Biochemist: The target is acyl carrier protein: MATFDDVKAVVAEQLSIDADAVKMESKIIEDLGADSLDVVELIMALEEKFEVEIPDSDAEKLIKIEDVVNYIDNLKK

The starting binder is a nanobody: QLQLVESGGGLVQAGGSMRLSCAASRNLRRLEVGWHRQAPGKQRELVAKIREDVTDYADSVKGRFTISRDNTKNTVYLQMNSLKVEDTAVYYCAAEVVWINEYYWGQGTQVTVSS

Folding the sequences together gives this model.
């Protein structure tokens, strides 16, 4: 299963939006309607889903869905 | 939207103790949370802050005040011991999302220390 599909499912659940609205180029705040706290909680949900830790210095760089997908893929071997 | 609600303030005699609570509407785990206070005629000042179990205190309260956090209850506490009249102030809970540079403030709770 592609990392994007897993990320999309987490994002749709955390933000209570249709999964069809989530695209690789979507900006989490500007396009998907997340506020800052939604982003923080999304990061925690991603950490749980993929069993990783995401430091603040990395989390601040996750602006678009593709940033998240690429980040997760780079953690996988 | 994060809502912060302070409680536990009131009137206490000098030398006494008091515990303030700050209940949050959302998870505080990745946030820097602190207590600030504003005495009459003075500017608001940081009293104590906590992030990921790392604490920091203003010199004027070291050894007397303790900040702590219970992430399962989304609550931050300020234990105030050996209270002095100069501790009289409105105490505010504040939370900061450091990498997003956003700040959230409670409404404040009055602490009055009588001699």
């Amino acid at each position: 299963m592609a990392t994007f599909d897993d990320v999309k499912a987490v994002v749709a659940e955390q933000l209570s939006i249709d999964a069809d609205a989530v695209k690789m180029e979507s900006k989490i705040i500007e396009d998907l309607g997340a506020d800052s706290l939604d982003v923080v909680e999304l990061i925690m949900a991603l950490e749980e889903k993929f069993e990783v830790e995401i430091p603040d210095s990395d989390a601040e760089k996750l602006i678009k869905i593709e940033d998240v997908v690429n980040y997760i893929d780079n953690l996988k071997k | 939207q994060l809502q912060l609600v302070e409680s536990g303030g009131g009137l206490v005699q000098a030398g006494g103790s008091m515990r303030l609570s700050c209940a949050a509407s959302r998870n505080l785990r990745r946030l820097e949370v602190g207590w600030h206070r504003q005495a009459p005629g003075k500017q608001r000042e940081l009293v104590a802050k906590i992030r990921e179990d790392v604490t920091d205190y203003a010199d004027s309260v070291k050894g007397r005040f303790t900040i702590s956090r219970d992430n399962t209850k989304n609550t931050v506490y300020l234990q105030m011991n050996s209270l002095k009249v100069e501790d009289t102030a409105v105490y505010y809970c504040a939370a900061e999302v450091v990498w997003i540079n956003e700040y959230y403030w409670g409404q404040g709770t009055q602490v009055t220390v009588s001699s």

How does it sit?

Structural biologist: Structures and outcomes here are all inferred from prediction, not measured. Numbering runs sequentially along each chain.

The nanobody covers an acidic, mostly helical surface with a hydrophobic patch at target L37, V40 and M44. In CDR1, R26 forms salt bridges with target D38 and E41, R29 with E47, and R30 with E47 and D56. CDR2's R51 also pairs with target D56. In CDR3, W99 lies against target V40, D56, A59 and E60.

Biochemist: Do the binder substitutions V97I and I100L raise binding?

Structural biologist: They do in the prediction, making this the current lead. In CDR3, V97 only grazes target L37 and V40, whereas the larger isoleucine rests against both and S36. Binder L100 keeps the contact with target S36. Fuller packing may explain the gain, but neither substitution is tested alone.

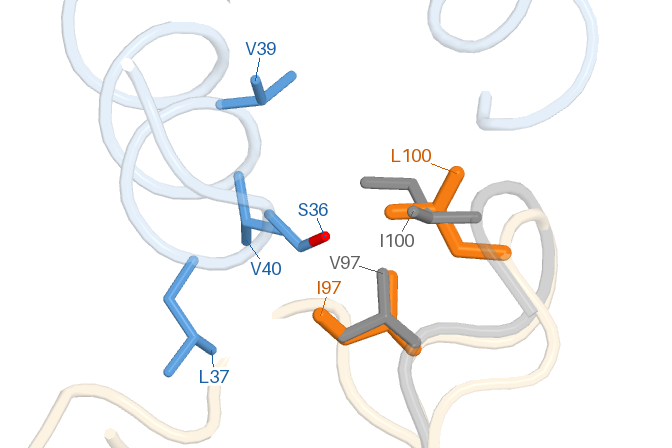
V97I and I100L beside target S36, L37 and V40, with old side chains gray, new ones orange and target residues blue. Only one of the repeated predictions is pictured each time, with dashes for its possible hydrogen bonds; a bond that most other predictions lack is treated as absent in the text.

Biochemist: Can R26V with R29M be regarded as beneficial?

Structural biologist: No, the pair is predicted to be highly detrimental, with no reliable placement. Neutral side chains cannot replace the arginines' salt bridges to target D38, E41 and E47, which may be why.

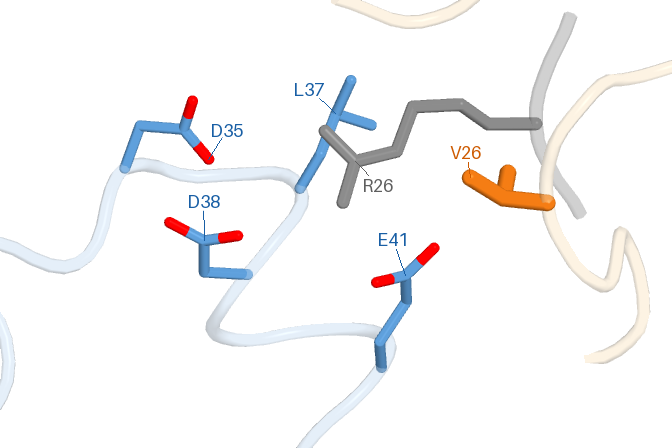
R26V near target L37, D38 and E41.

Biochemist: Is R26F with W99V worth synthesizing for tighter binding?

Structural biologist: No, it is expected to bind far worse, and its position is uncertain. It gives up R26's charge, and valine is probably too small to cover target D56, A59 and E60 as tryptophan does.

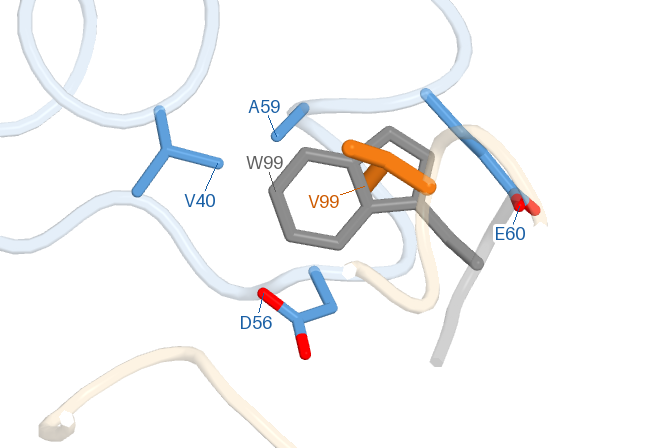
W99V near target D56, A59 and E60.

Biochemist: Say whether R29P with I97F raises binding.

Structural biologist: It doesn't; predicted binding falls sharply, and no clear pose emerges. Proline removes the salt bridge to target E47 and may distort CDR1, while phenylalanine may crowd target S36, L37 and V40.

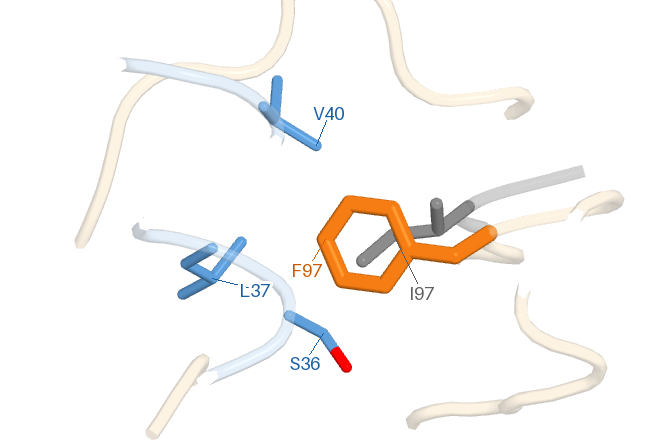
I97F beside target S36, L37 and V40.

Biochemist: Is R30I beneficial for engaging the target?

Structural biologist: No, it is modelled as very detrimental, leaving the docking unresolved. Binder R30 pairs with target E47 and D56 and hydrogen-bonds to the I54 backbone. Isoleucine can do neither, presumably leaving that polar patch short of a partner.

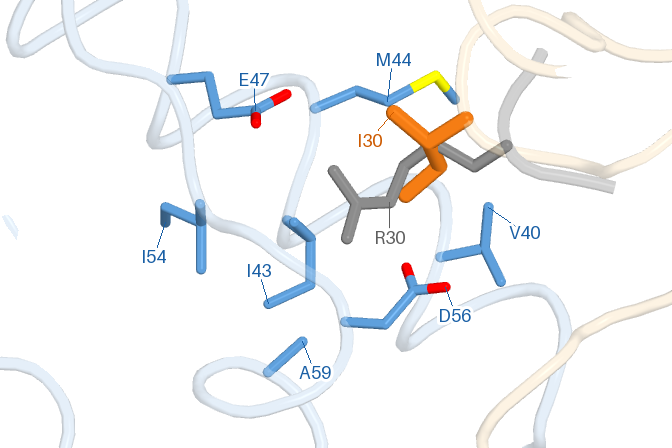
R30I among target M44, E47, I54 and D56.

Biochemist: Would R26M be worth making?

Structural biologist: Probably not; predicted binding looks unchanged. Methionine trades the salt bridges to target D38 and E41 for packing against L37, V40 and E41. With small contact shifts elsewhere, the exchange seems to break even, so the current lead stays.

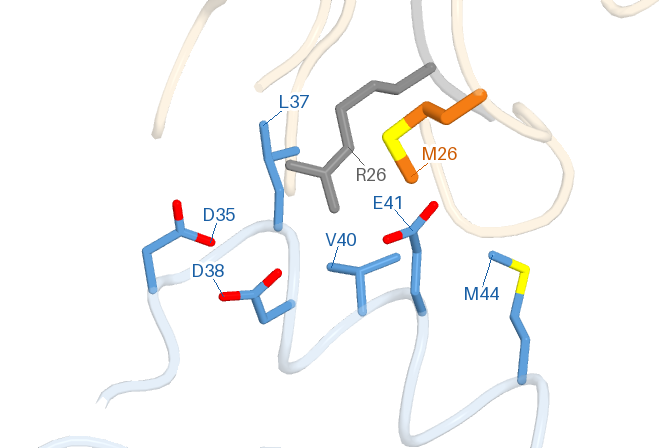
R26M near target L37, D38, V40 and E41.

Biochemist: Does R26F alone raise binding?

Structural biologist: It doesn't; computed binding drops. Phenylalanine loses the same salt bridges but touches only target L37. The rigid ring may compensate less well than flexible methionine.

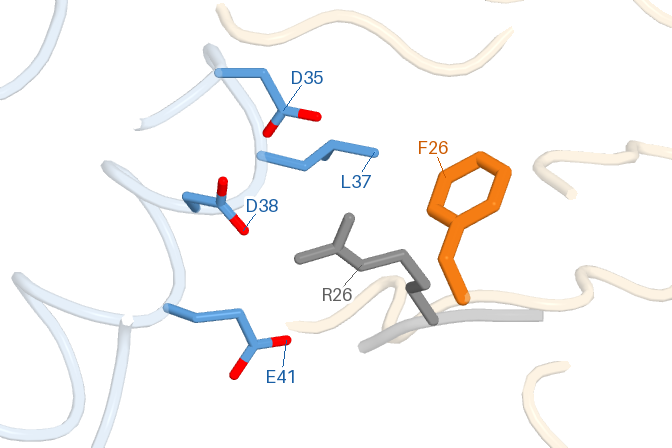
R26F beside target L37, D38 and E41.

Biochemist: Can R30I with E52R be considered beneficial?

Structural biologist: Yes, it is predicted to help, and becomes the current lead. Binder I30 keeps the packing against target V40, I43 and M44. In CDR2, E52 has no stable contact, but R52 pairs with target E47 and E53 and hydrogen-bonds to the I54 backbone. Since R30I alone fares badly, E52R accounts for the rescue, apparently by taking over R30's polar role and removing a negative charge near acidic residues.

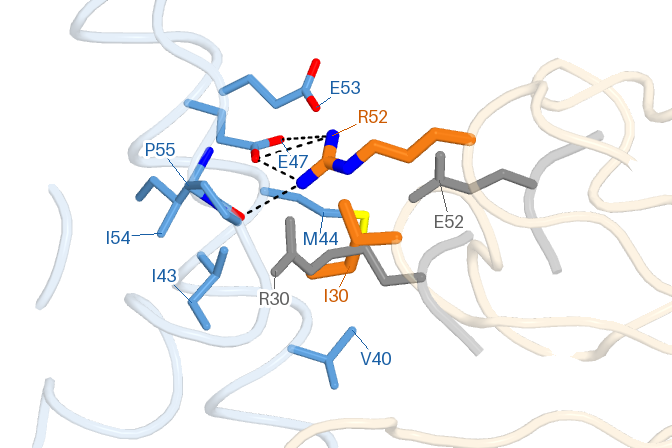
R30I and E52R with target I43, M44, E47, E53 and I54.

Biochemist: Is R29W with L100Q worth synthesizing?

Structural biologist: No, expected binding is much weaker, with no trustworthy pose. Tryptophan cannot keep R29's salt bridge to target E47, and glutamine puts a polar group where leucine meets target S36. Either could be responsible.

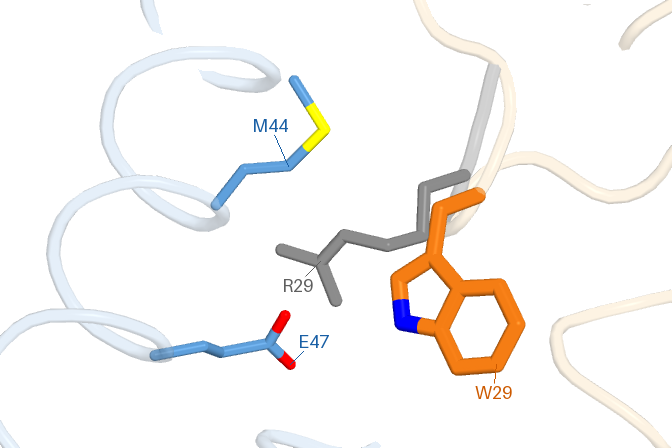
R29W beside target M44 and E47.

Biochemist: Do R29I, I30V and R52V together raise binding?

Structural biologist: They don't; modelled binding falls steeply, and the placement is unclear. These arginines' links to target E47, E53 and the backbone are probably the main loss, though valine at binder position 30 also offers less packing surface.

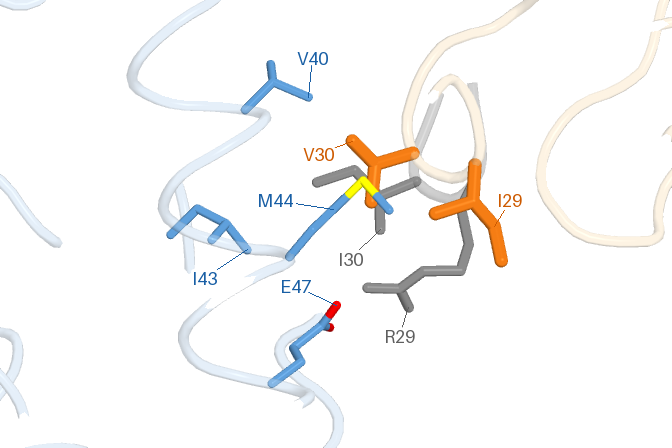
I30V and R29I near target V40, I43, M44 and E47.

Biochemist: Is combining I30R, L31Y and I97Y beneficial?

Structural biologist: No, it is predicted to be strongly detrimental, without a convincing complex. Binder I30, L31 and I97 all meet target V40 in the current lead, so larger, more polar replacements may overcrowd that spot.

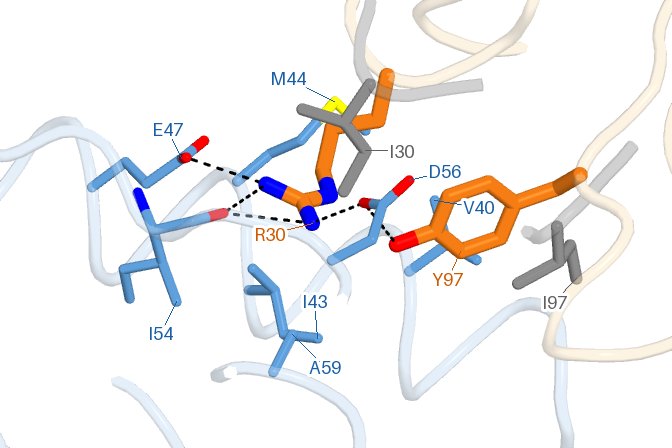
I30R and I97Y with target V40, I43, M44 and E47.

Biochemist: Does N27F with W99K merit synthesis?

Structural biologist: No, computed binding is far worse, and the geometry is uncertain. Binder N27 lies against target M44, where a ring might not fit. Lysine could suit target D56 and E60, but probably replaces tryptophan poorly against V40, I43 and A59.

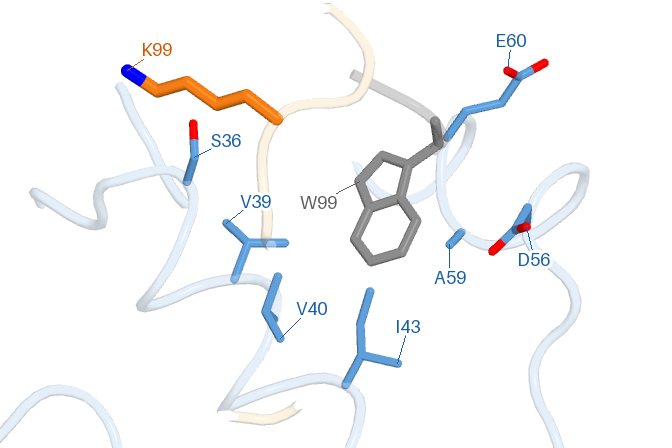
W99K laid onto the earlier design's pose, near target V40, I43, D56 and E60.

Biochemist: Say whether R26N, T55I and Y103T raise binding.

Structural biologist: They are predicted to, and this becomes the current lead. The contacts don't explain it. Binder N26 loses the salt bridge to target E41 and only brushes that area, while binder Y104 leaves target L37. Binder positions 55 in CDR2 and 103 in CDR3 make no lasting contact before or after.

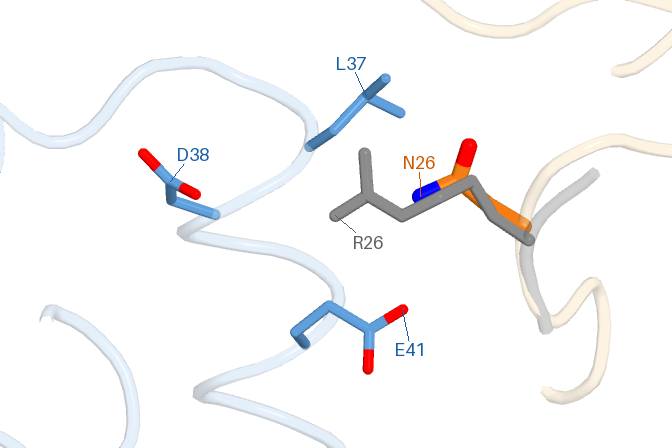
R26N near target L37, D38 and E41.

Biochemist: Can N26D, L31M and I97T be regarded as beneficial?

Structural biologist: No, they are modelled as very harmful, with no dependable pose. Aspartate may be repelled by target E41, while methionine and polar threonine may disturb the packing around target V40.

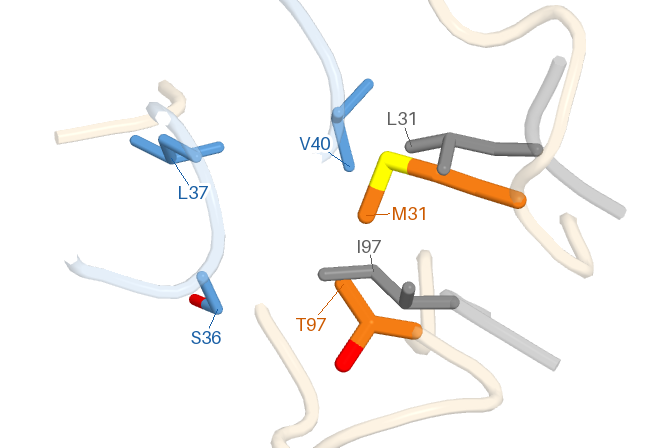
I97T and L31M beside target S36, L37 and V40.

Biochemist: Is R52Q worth making for tighter binding?

Structural biologist: No, predicted binding is far weaker, and the docking is unresolved. Glutamine can donate hydrogen bonds but cannot form salt bridges with target E47 and E53, suggesting that arginine's charge or reach matters.

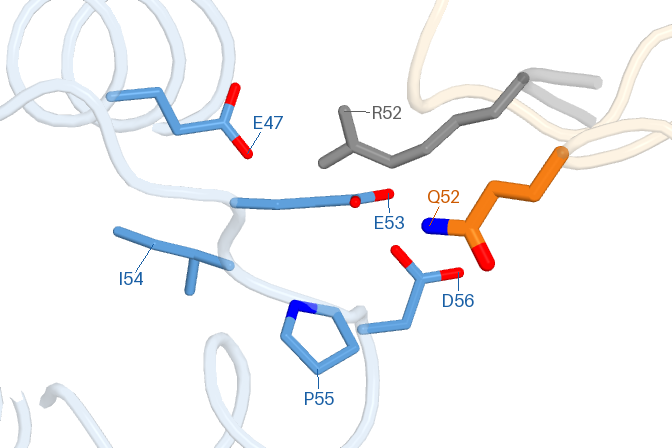
R52Q near target E47, E53 and I54.

Biochemist: Does I30R with I97L raise binding?

Structural biologist: It doesn't; it lowers predicted binding greatly. Binder R30 regains target E47, D56 and the I54 backbone, but binder R52 loses its own bond to that backbone and its packing against target E53. The arginines may compete for one site. Binder L97 adds contact with target L37, though its separate effect is unknown.

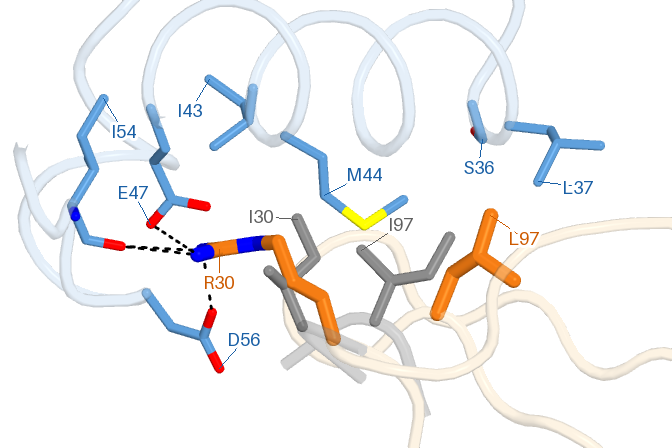
I30R and I97L with target L37, E47, I54 and D56.

Biochemist: Is W99F beneficial for engagement?

Structural biologist: Yes, it is computed to be, and becomes the current lead. Phenylalanine keeps tryptophan's contacts with target V40, D56, A59 and E60 and adds V39 and I43. The smaller ring seems to settle more snugly between the helices.

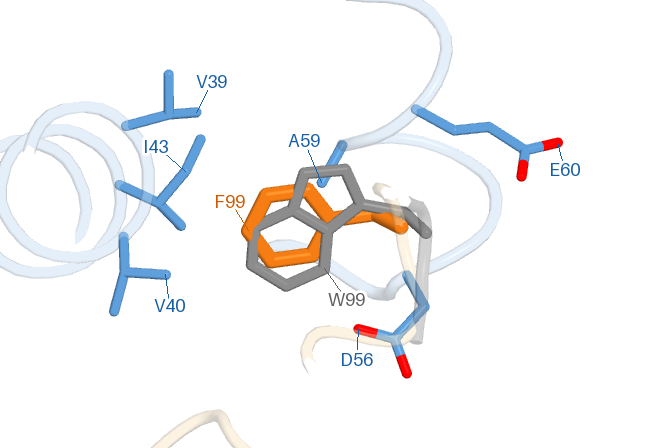
W99F among target V39, V40, I43, D56, A59 and E60.

Biochemist: Would L100S be worth synthesizing?

Structural biologist: No, it is expected to bind far worse, with no reliable placement. Leucine, like the original isoleucine, rests against target S36, and serine probably lacks the nonpolar bulk to cover it.

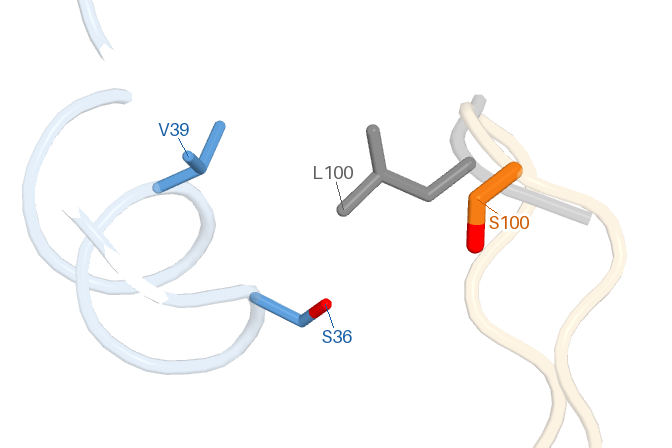
L100S laid onto the earlier design's pose, beside target S36 and V39.

Biochemist: Which design comes out best overall?

Structural biologist: The one carrying R26N, R30I, E52R, T55I, V97I, W99F, I100L and Y103T: QLQLVESGGGLVQAGGSMRLSCAASNNLRILEVGWHRQAPGKQRELVAKIRRDVIDYADSVKGRFTISRDNTKNTVYLQMNSLKVEDTAVYYCAAEIVFLNETYWGQGTQVTVSS

It is predicted to bind far better than the start, with a confidently modelled interface.

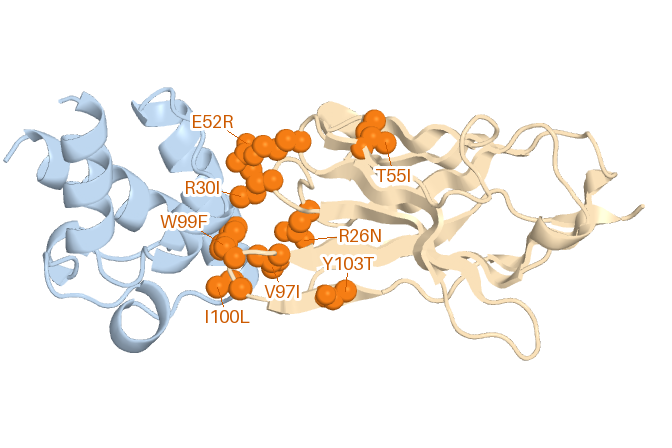
The whole final complex, with the target pale blue, the binder pale orange and side chains that differ from the start as orange spheres.

Biochemist: So what does this target want from a binder?

Structural biologist: The predictions favor a hydrophobic center bordered by positive charge. Binder I30, L31 and I97 supply medium-sized aliphatic groups around target V40, and F99 sets a compact aromatic ring against target V39, I43 and A59. Binder L100 covers target S36, to which binder E102 hydrogen-bonds. At the edge, binder arginines 29, 51 and 52 meet the acidic group of target E47, E53 and D56. Binder position 26 can do without its charge, though phenylalanine there is disfavored.

The clearest things to avoid in the binder are leaving neither 30 nor 52 as arginine and shrinking L100 to serine. Designs that replace R29, put arginine at both 30 and 52, or make 97 aromatic or polar also fare badly in the predictions, although those warnings come only from combined substitutions.